# Substitutions in an antibody Fv against an ANR family transcriptional regulator

The target was an ANR family transcriptional regulator.

Target sequence: MFRDLTMSKAQRSSQALHTAARLAEHRKKWYSAAELYEAAASLWPGKGISLMRRAEQCRSLVVDACDEMDFED

Starting heavy (HC) and light (LC) chains, each numbered sequentially: VH: QVQLVQSGAEVKKPGSSVKVSCKASGYTFTSHNIHWVRQAPGQGLEWMGIVDPKDGATYYNQRFKGRVTITADESTSTAYMELSSLRSEDTAVYYCARIPDNPIYEDYWGQGTLVTVSS VL: DIVMTQTPLSLSVTPGQPASISCRSSQSLLVGGFITFFHWYLQKPGQSPQLLIYKVSNRASGVPDRFSGSGSGTDFTLKISRVEAEDVGVYYCMQFLGVKATFGQGTKLEIK

This is the structural model for those sequences.
């Protein structure tokens, strides 16, 4: 496997979004995590399938996270 | 030159399965994902799923969940799509493709495989 | 799932006249604040689909400059400045978010 010694802007952005997605998932912000995983996958297609599977898992939990998008503070 | 060459047309009965092959050449097989897309007669294009040939990871359209299995064999540079529990509405031309992804914006499509499901 | 809605579904054009095809997505296709994976395909009679325009407005290799794409967010347009007989076929818009592709219903272009 060739290890990438440099990264494109898209690959670096994908890594940042992936990190944000993991944080959102840890906090059980399922909708936000799913969107961040999907964005990360789009920016780095070679890693995209596992990220999309993770997004799908998060979206299956969105029923509990729906109130986080519309909830009162 | 990049080519995706698919297996020949098939006639199947309802309830059976079909497995279509897609032989890739002219590039490093594991460097690009393979998509499967179908087109029923007179209808539009419908995405079925994707495989990463490097590790065999897949992602499927939920519409086909449980019926579609996509695989890749690195040793033969060949991707496969298997559709089970066939119905008459599965009659379609099935394509494999390399669809443009970042940063490579080229696409290559197989010639299509007609699968006819009839009793 | 993202829905891609094309209008019109059928188009009959006199040779040499312009044509315009619209595609609307059910949600924004902007990714990471800077990139949109939205493409146009042409399927000529009896052929596999072929890439025409990628990332909204970039012509694929070999595509004549009479084809142009534009749009942002949820609304996208393909224009042909001067339709020729070789342009007949079905035009599809396509997006992908992550690795999942979604196609519009298609727009059949005919010469009248």
């Amino acid at each position: 496997m060739f290890r990438d010694l440099t990264m494109s802007k898209a690959q670096r952005s994908s890594q940042a979004l992936h990190t944000a997605a993991r944080l959102a998932e840890h906090r059980k912000k399922w909708y936000s995590a799913a969107e961040l995983y999907e964005a990360a996958a789009s920016l780095w297609p070679g890693k995209g399938i596992s990220l999309m599977r993770r997004a799908e898992q998060c979206r299956s939990l969105v029923v509990d996270a729906c109130d986080e998008m519309d909830f009162e503070d | 030159q990049v080519q995706l060459v698919q297996s020949g047309a098939e006639v199947k009965k309802p309830g059976s399965s079909v497995k279509v092959s897609c032989k890739a050449s002219g590039y490093t097989f594991t460097s690009h994902n393979i998509h499967w897309v179908r087109q029923a007669p007179g209808q539009g294009l419908e995405w079925m799923g994707i495989v990463d040939p490097k590790d065999g990871a897949t992602y499927y359209n939920q519409r086909f969940k449980g019926r579609v299995t996509i695989t890749a064999d690195e040793s033969t540079s060949t991707a496969y799509m298997e559709l089970s529990s066939l119905r008459s509405e599965d009659t379609a031309v099935y394509y494999c493709a390399r669809i443009p992804d970042n940063p490579i914006y080229e696409d290559y499509w197989g010639q299509g495989t007609l699968v006819t499901v009839s009793s | 799932d993202i829905v891609m809605t094309q209008t019109p579904l059928s188009l009959s054009v006199t040779p040499g006249q312009p044509a315009s095809i619209s595609c609307r997505s059910s949600q924004s296709l902007l990714v990471g604040g800077f990139i949109t994976f939205f493409h146009w395909y042409l399927q000529k009679p009896g052929q596999s689909p072929q890439l025409l325009i990628y990332k909204v407005s970039n012509r694929a290799s070999g595509v004549p400059d009479r084809f142009s794409g534009s749009g942002s967010g949820t609304d996208f347009t393909l224009k042909i400045s001067r339709v020729e007989a070789e342009d007949v076929g079905v035009y599809y818009c396509m997006q992908f978010l992550g690795v999942k592709a979604t196609f519009g219903q298609g727009t059949k272009l005919e010469i009248k």

All structures and effects on binding were computed, not measured, with each outcome reflecting how a structure prediction model rated the interface.

1. Against the starting template, LC I35→M/G98→L was predicted to leave binding about the same. Methionine packed on target A10 and L43, where isoleucine had only grazed L43. Leucine traded the glycine's backbone hydrogen bond to target S42 for packing on E38 and M52. The gains and the loss may have cancelled, and neither substitution was kept.

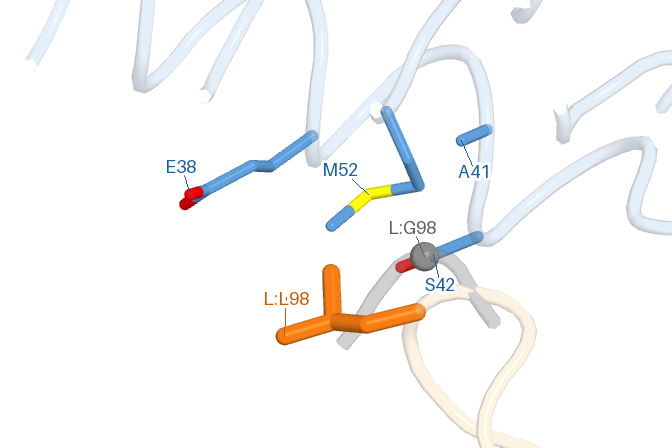
LC G98→L beside target E38, A41, S42 and M52, with the old side chain gray, the new one orange and target residues blue. The close-ups each come from a single predicted structure, whose polar contacts are dashed; the description keeps to bonds found in a majority of the models.

2. When HC N33→G/LC V31→E was introduced, the modelled complex was weaker than the template's. The asparagine had brushed target P45 and I49, and the valine had rested on target A39, S42 and L43. The variant could not be placed reliably, but a carboxylate on that largely nonpolar helical patch was a plausible liability.

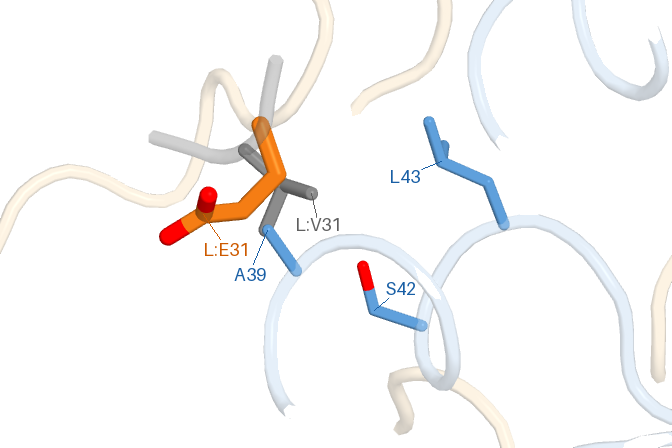
LC V31→E beside target A39, S42 and L43.

3. With HC I50→F/LC F96→H, binding was expected to be poorer. The CDR-H2 isoleucine had packed on target I49, whereas LC F96 had no consistent target contact. No dependable pose emerged. A rigid ring may have fitted badly in place of isoleucine, though histidine could also have disturbed CDR-L3.

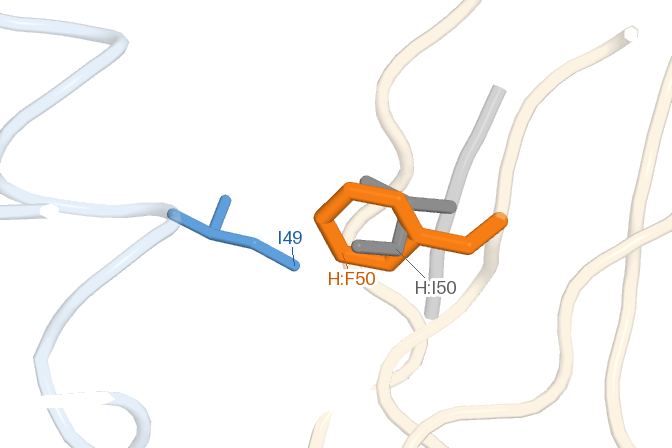
HC I50→F next to target I49.

4. After HC I50→M/Y59→R, the complex was predicted to form far less readily. These CDR-H2 residues had covered one helical face, isoleucine on target I49 and tyrosine on M52 and E56. The new contacts were uncertain, but flexible side chains, one of them charged, probably matched that surface less well.

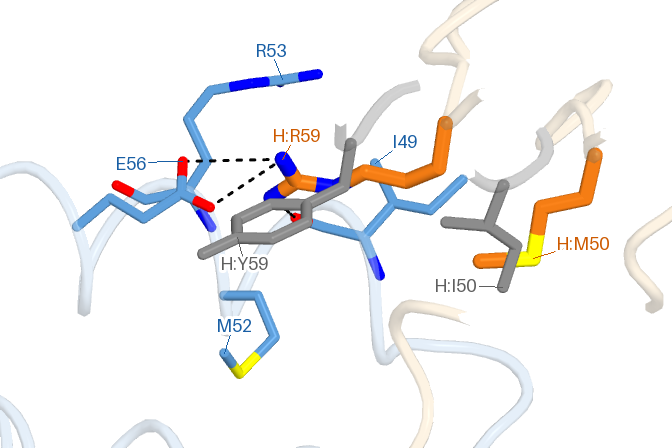
HC I50→M/Y59→R with target I49, M52, R53 and E56.

5. The HC N102→G/LC F34→I variant looked like a better binder in the prediction and became the template. In CDR-L1, packing moved from target K9, S13 and L43 to K9 and A10. In CDR-H3, asparagine had skimmed target A10, L43 and P45, while glycine only grazed M7. Nearby, HC D101 gained packing and a backbone-to-backbone hydrogen bond with target G46, and LC I35 reached target M7. Glycine may have let CDR-H3 settle against the target loop, but neither substitution was tested alone.

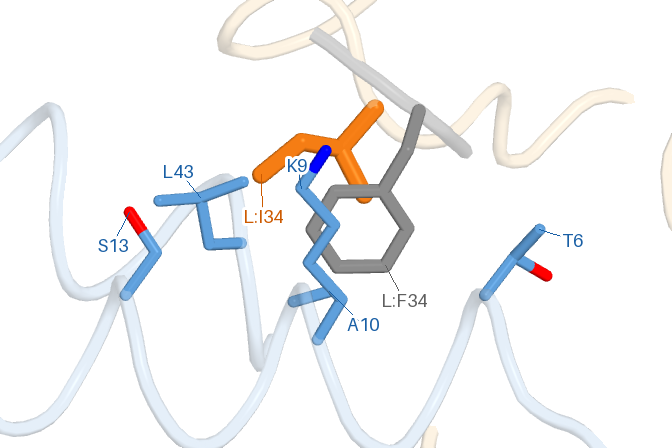
LC F34→I near target K9, A10, S13 and L43, with the old binder laid onto the new pose.

6. Against this template, HC Y59→H/LC L97→Q was predicted to give a far poorer binder. Tyrosine had packed on target M52 and E56 and hydrogen-bonded to E56; histidine merely brushed I49. Glutamine lost the leucine's light contact with target S42. Backbone hydrogen bonds from HC T58 to target R53 and LC G98 to target S42 also disappeared. New bonds from HC D52 and D55 to target S50, and relief of the like-charge pairing of HC K54 with target K47, apparently could not compensate.

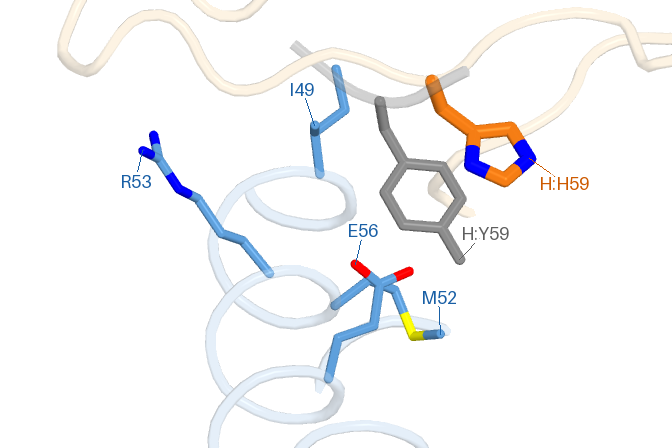
HC Y59→H with target I49, M52, R53 and E56.

7. When HC I50→Q/LC K55→L was introduced, the computed complex was much weaker. Isoleucine had lain against target I49, and the CDR-L2 lysine had formed a salt bridge with target D4. The variant had no trustworthy pose. Making a hydrophobic contact polar and removing a charge pair could each have been costly.

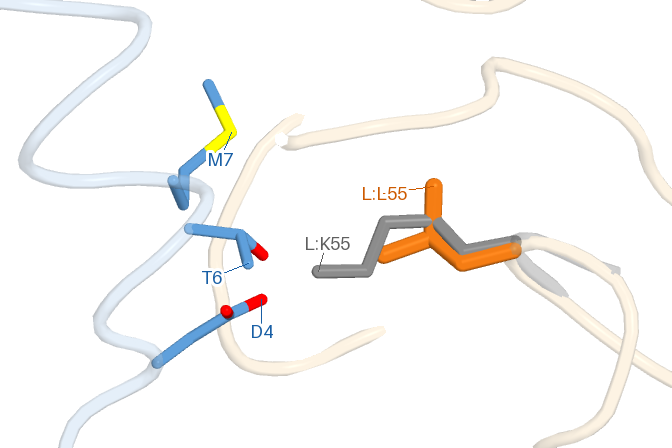
LC K55→L near target D4, T6 and M7, with the variant laid onto the template's pose.

8. With HC Y59→A/Y105→R, binding was expected to be far poorer. HC Y59 had engaged target M52 and E56, while Y105 in CDR-H3 had only grazed target M7. The new arrangement was unresolved, but alanine could supply neither the ring nor the hydroxyl, a likely cost alongside any effect of arginine.

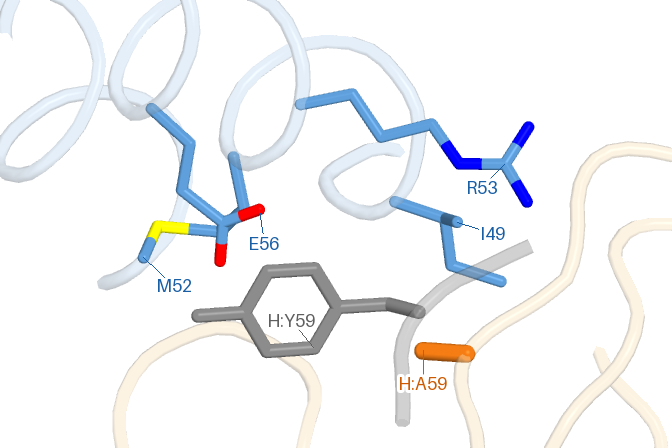
HC Y59→A with target I49, M52, R53 and E56.

9. After HC I50→R/LC G98→L, the complex was predicted to form much less readily. The original residues had provided packing on target I49 and the backbone bond to target S42; their replacements could not be located reliably. Since the same leucine had been tolerated in round 1, suspicion fell on a charge beside target I49, although the template and accompanying substitution differed.

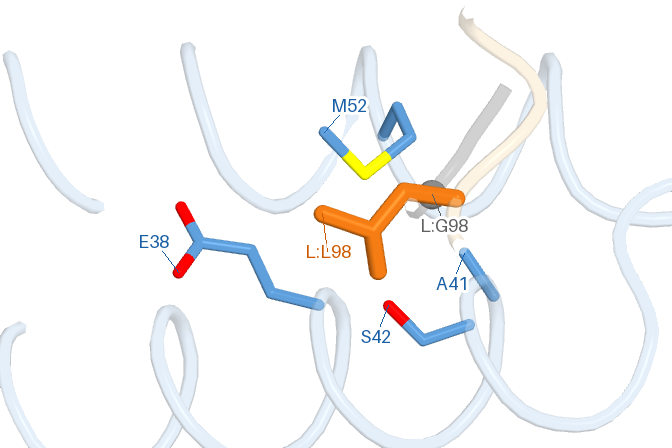
LC G98→L near target E38, A41, S42 and M52, with the variant laid onto the template's pose.

10. The HC Y59→S/LC I35→E/LC F37→T variant was modelled as a far worse binder. Besides the tyrosine's hold on target M52 and E56, the template had LC I35 on target M7 and A10, and LC F37 on target M7, L43 and P45. No clear pose was found, plausibly because both chains lost hydrophobic surface at once.

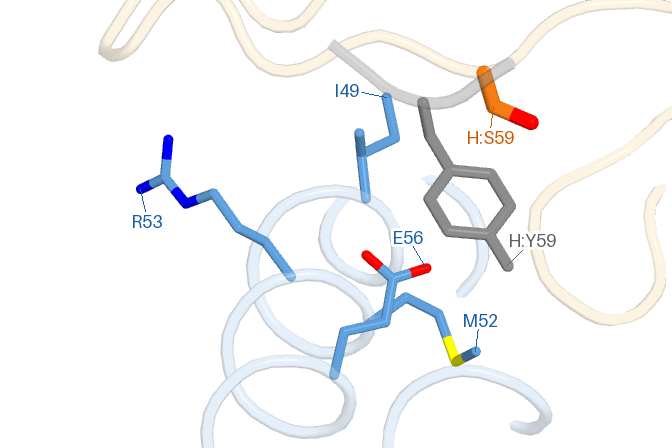
HC Y59→S with target I49, M52, R53 and E56.

11. Against the template, HC P103→D/LC I35→P was predicted to give a better binder, and both were carried forward. HC P103 had skimmed target M7 and Q11, while aspartate made no persistent contact. The new LC proline gave up packing on target M7 and A10 and only brushed L43. Elsewhere, LC V31 shifted from target S42 to A39, LC T36 gained target S42, LC V99 gained target P45, and LC F37 lost target M7. HC K54 also no longer sat near target K47. Any benefit was therefore probably indirect, through altered loop shapes.

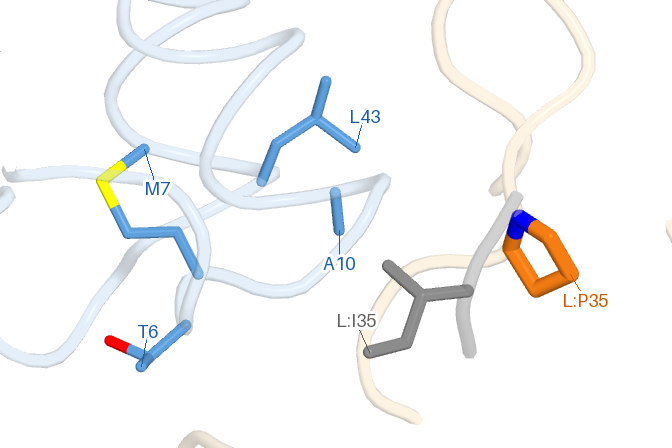
LC I35→P beside target T6, M7, A10 and L43.

12. When HC Y59→V/HC D101→T/LC V99→L was introduced, the modelled complex was far weaker. Valine packed on target I49, abandoning the tyrosine's contacts with M52 and E56. Threonine kept target P45 and bonded to the S42 backbone but no longer packed on G46. Leucine retained target G48 and M52, exchanging P45 for A41 and I49. The new contacts seemed poor replacements, though no single substitution could be blamed.

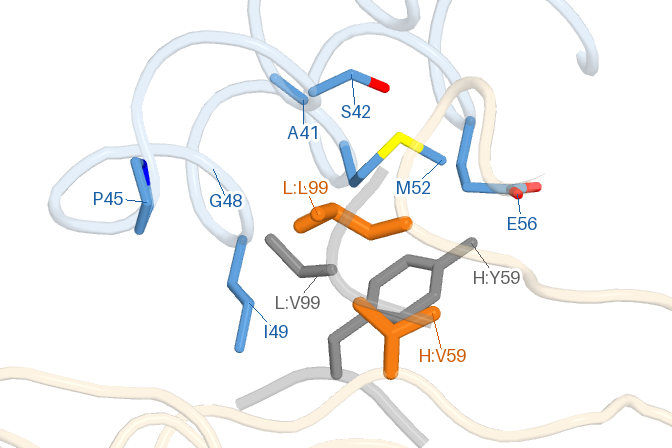
HC Y59→V/LC V99→L with target A41, P45, G48, I49, M52 and E56.

13. With LC I34→L/F37→L/G98→L, binding was expected to be much poorer. LC L34 still packed on target A10 and L43, and LC L37 on target P45. LC L98 replaced the backbone bond to target S42 with packing on E38, S42 and M52. HC Q62 gained a hydrogen bond to target E56, but HC D101 came off target P45 and LC T36 off target S42, suggesting that the leucines disturbed the surrounding fit.

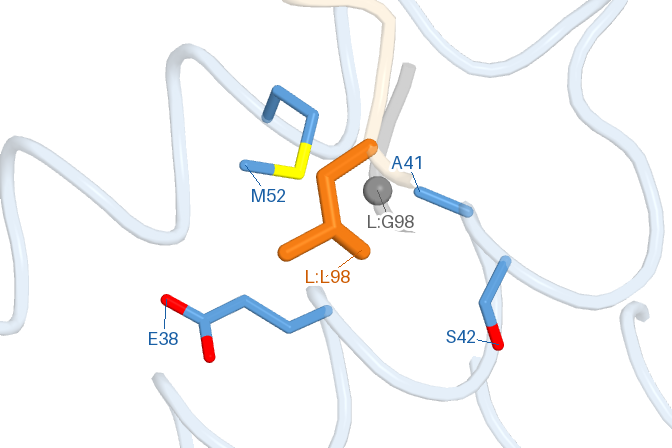
LC G98→L beside target E38, A41, S42 and M52.

14. After HC E106→G/LC P35→V/LC G98→H, the complex was predicted to form far less readily. HC position 106 had no regular target contact before or after. Valine packed on target A10 and L43, where proline had grazed L43. In place of the glycine's backbone bond, histidine made its own hydrogen bond to target S42 and packed on E38 and M52. HC D103 bonded to target Q11, but the LC packing gained in round 11 was undone, perhaps because it depended on the proline.

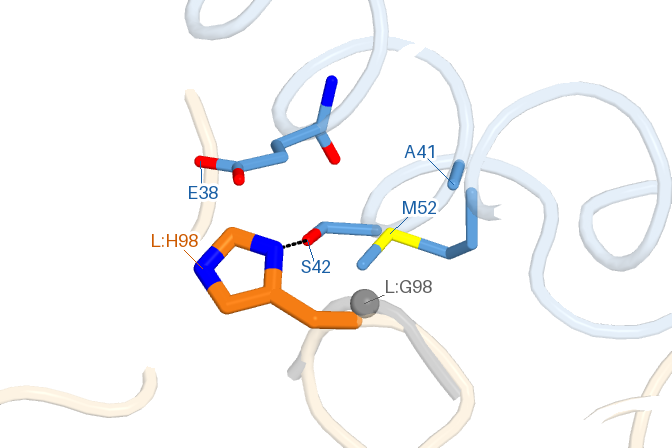
LC G98→H beside target E38, A41, S42 and M52.

15. The HC V51→W/LC I34→V/LC G98→A variant looked like a much worse binder in the prediction. In the template, valine had brushed target I49, isoleucine had covered A10 and L43, and glycine had bonded to S42. Without a reliable pose, crowding by tryptophan or alanine could not be distinguished from the shorter reach of LC V34.

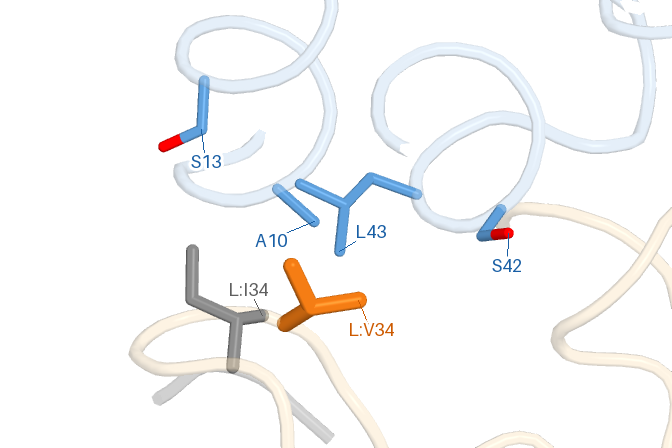
LC I34→V near target A10, S13, S42 and L43, with the variant laid onto the template's pose.

16. Against the template, HC D52→I/LC V99→I was predicted to leave a far poorer binder. Aspartate had only skimmed target I49, while the CDR-L3 valine had sat against target P45, G48 and M52. The variant's placement was uncertain, and the old contacts did not explain so large a drop.

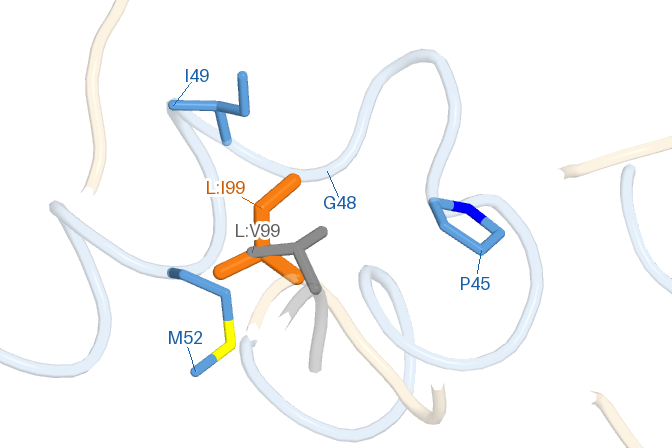
LC V99→I near target P45, G48, I49 and M52, with the variant laid onto the template's pose.

17. When LC F37→Y/G98→N was introduced, the computed complex was much weaker. Tyrosine kept the ring's contact with target P45, while asparagine packed on S42 and M52 without the glycine's backbone bond. The pose shifted, bringing LC I34 onto target P45 and LC F96 onto target G46. That movement apparently cost the hydrogen bonds from HC T58 and Y59 to target R53 and E56, and the packing of HC D101 on target P45.

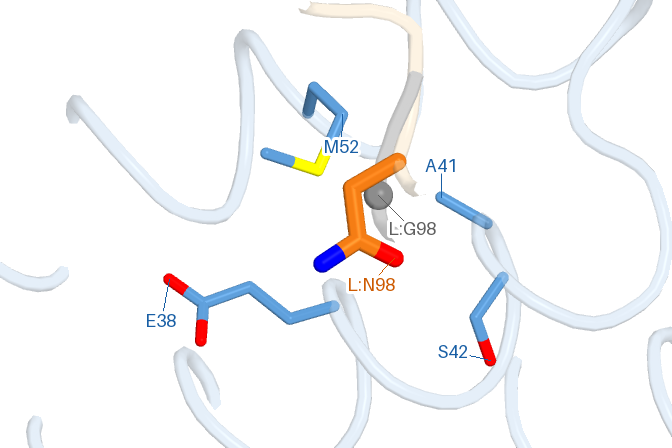
LC G98→N beside target E38, A41, S42 and M52.

18. With HC V51→I/LC V31→I/LC F96→L, binding was expected to be better, and all three were kept. Each position retained its partners: HC I51 brushed target I49, LC I31 packed on target A39 and L43, and LC L96 on target P45. The gains lay in CDR-H3, where the HC G102 backbone bonded to target Q11 and HC D103 both packed on and hydrogen-bonded to target W44. Modest hydrophobic repacking may have seated that loop better.

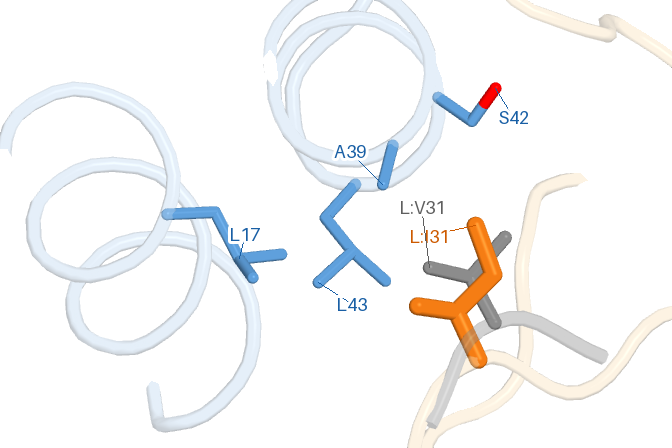
LC V31→I beside target L17, A39, S42 and L43.

The best design, predicted to bind far better than the start, combined rounds 5, 11 and 18: HC V51→I/N102→G/P103→D and LC V31→I/F34→I/I35→P/F96→L.

Final sequences: VH: QVQLVQSGAEVKKPGSSVKVSCKASGYTFTSHNIHWVRQAPGQGLEWMGIIDPKDGATYYNQRFKGRVTITADESTSTAYMELSSLRSEDTAVYYCARIPDGDIYEDYWGQGTLVTVSS VL: DIVMTQTPLSLSVTPGQPASISCRSSQSLLIGGIPTFFHWYLQKPGQSPQLLIYKVSNRASGVPDRFSGSGSGTDFTLKISRVEAEDVGVYYCMQLLGVKATFGQGTKLEIK

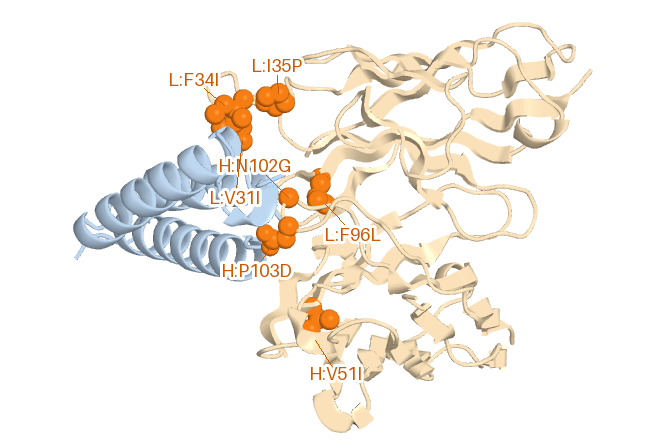
The final complex, with the target pale blue, the binder pale orange and side chains that differ from the start as orange spheres.

The predictions favored a branched hydrophobe at HC I50 against target I49 and a tyrosine at HC Y59 against target M52, with the HC T58 backbone bonded to target R53. Around the target's W44–K47 loop, they favored HC N33 and D101 bonding to the target G46 backbone, a flexible HC G102, and an acidic HC D103, which contacted target W44 and formed a salt bridge with target K47. The preferred LC surface was largely nonpolar: I31 and I34 around target L43, F37 and L96 on target P45, and V99 on target G48, I49 and M52, with LC P35 perhaps shaping CDR-L1.

The predictions argued against replacing HC I50 or Y59, or putting acidic residues on the nonpolar face of CDR-L1. They also favored keeping LC G98 and its backbone bond to target S42, since variants there at best broke even. All substitutions came in combinations, so these preferences for individual positions remained inferences.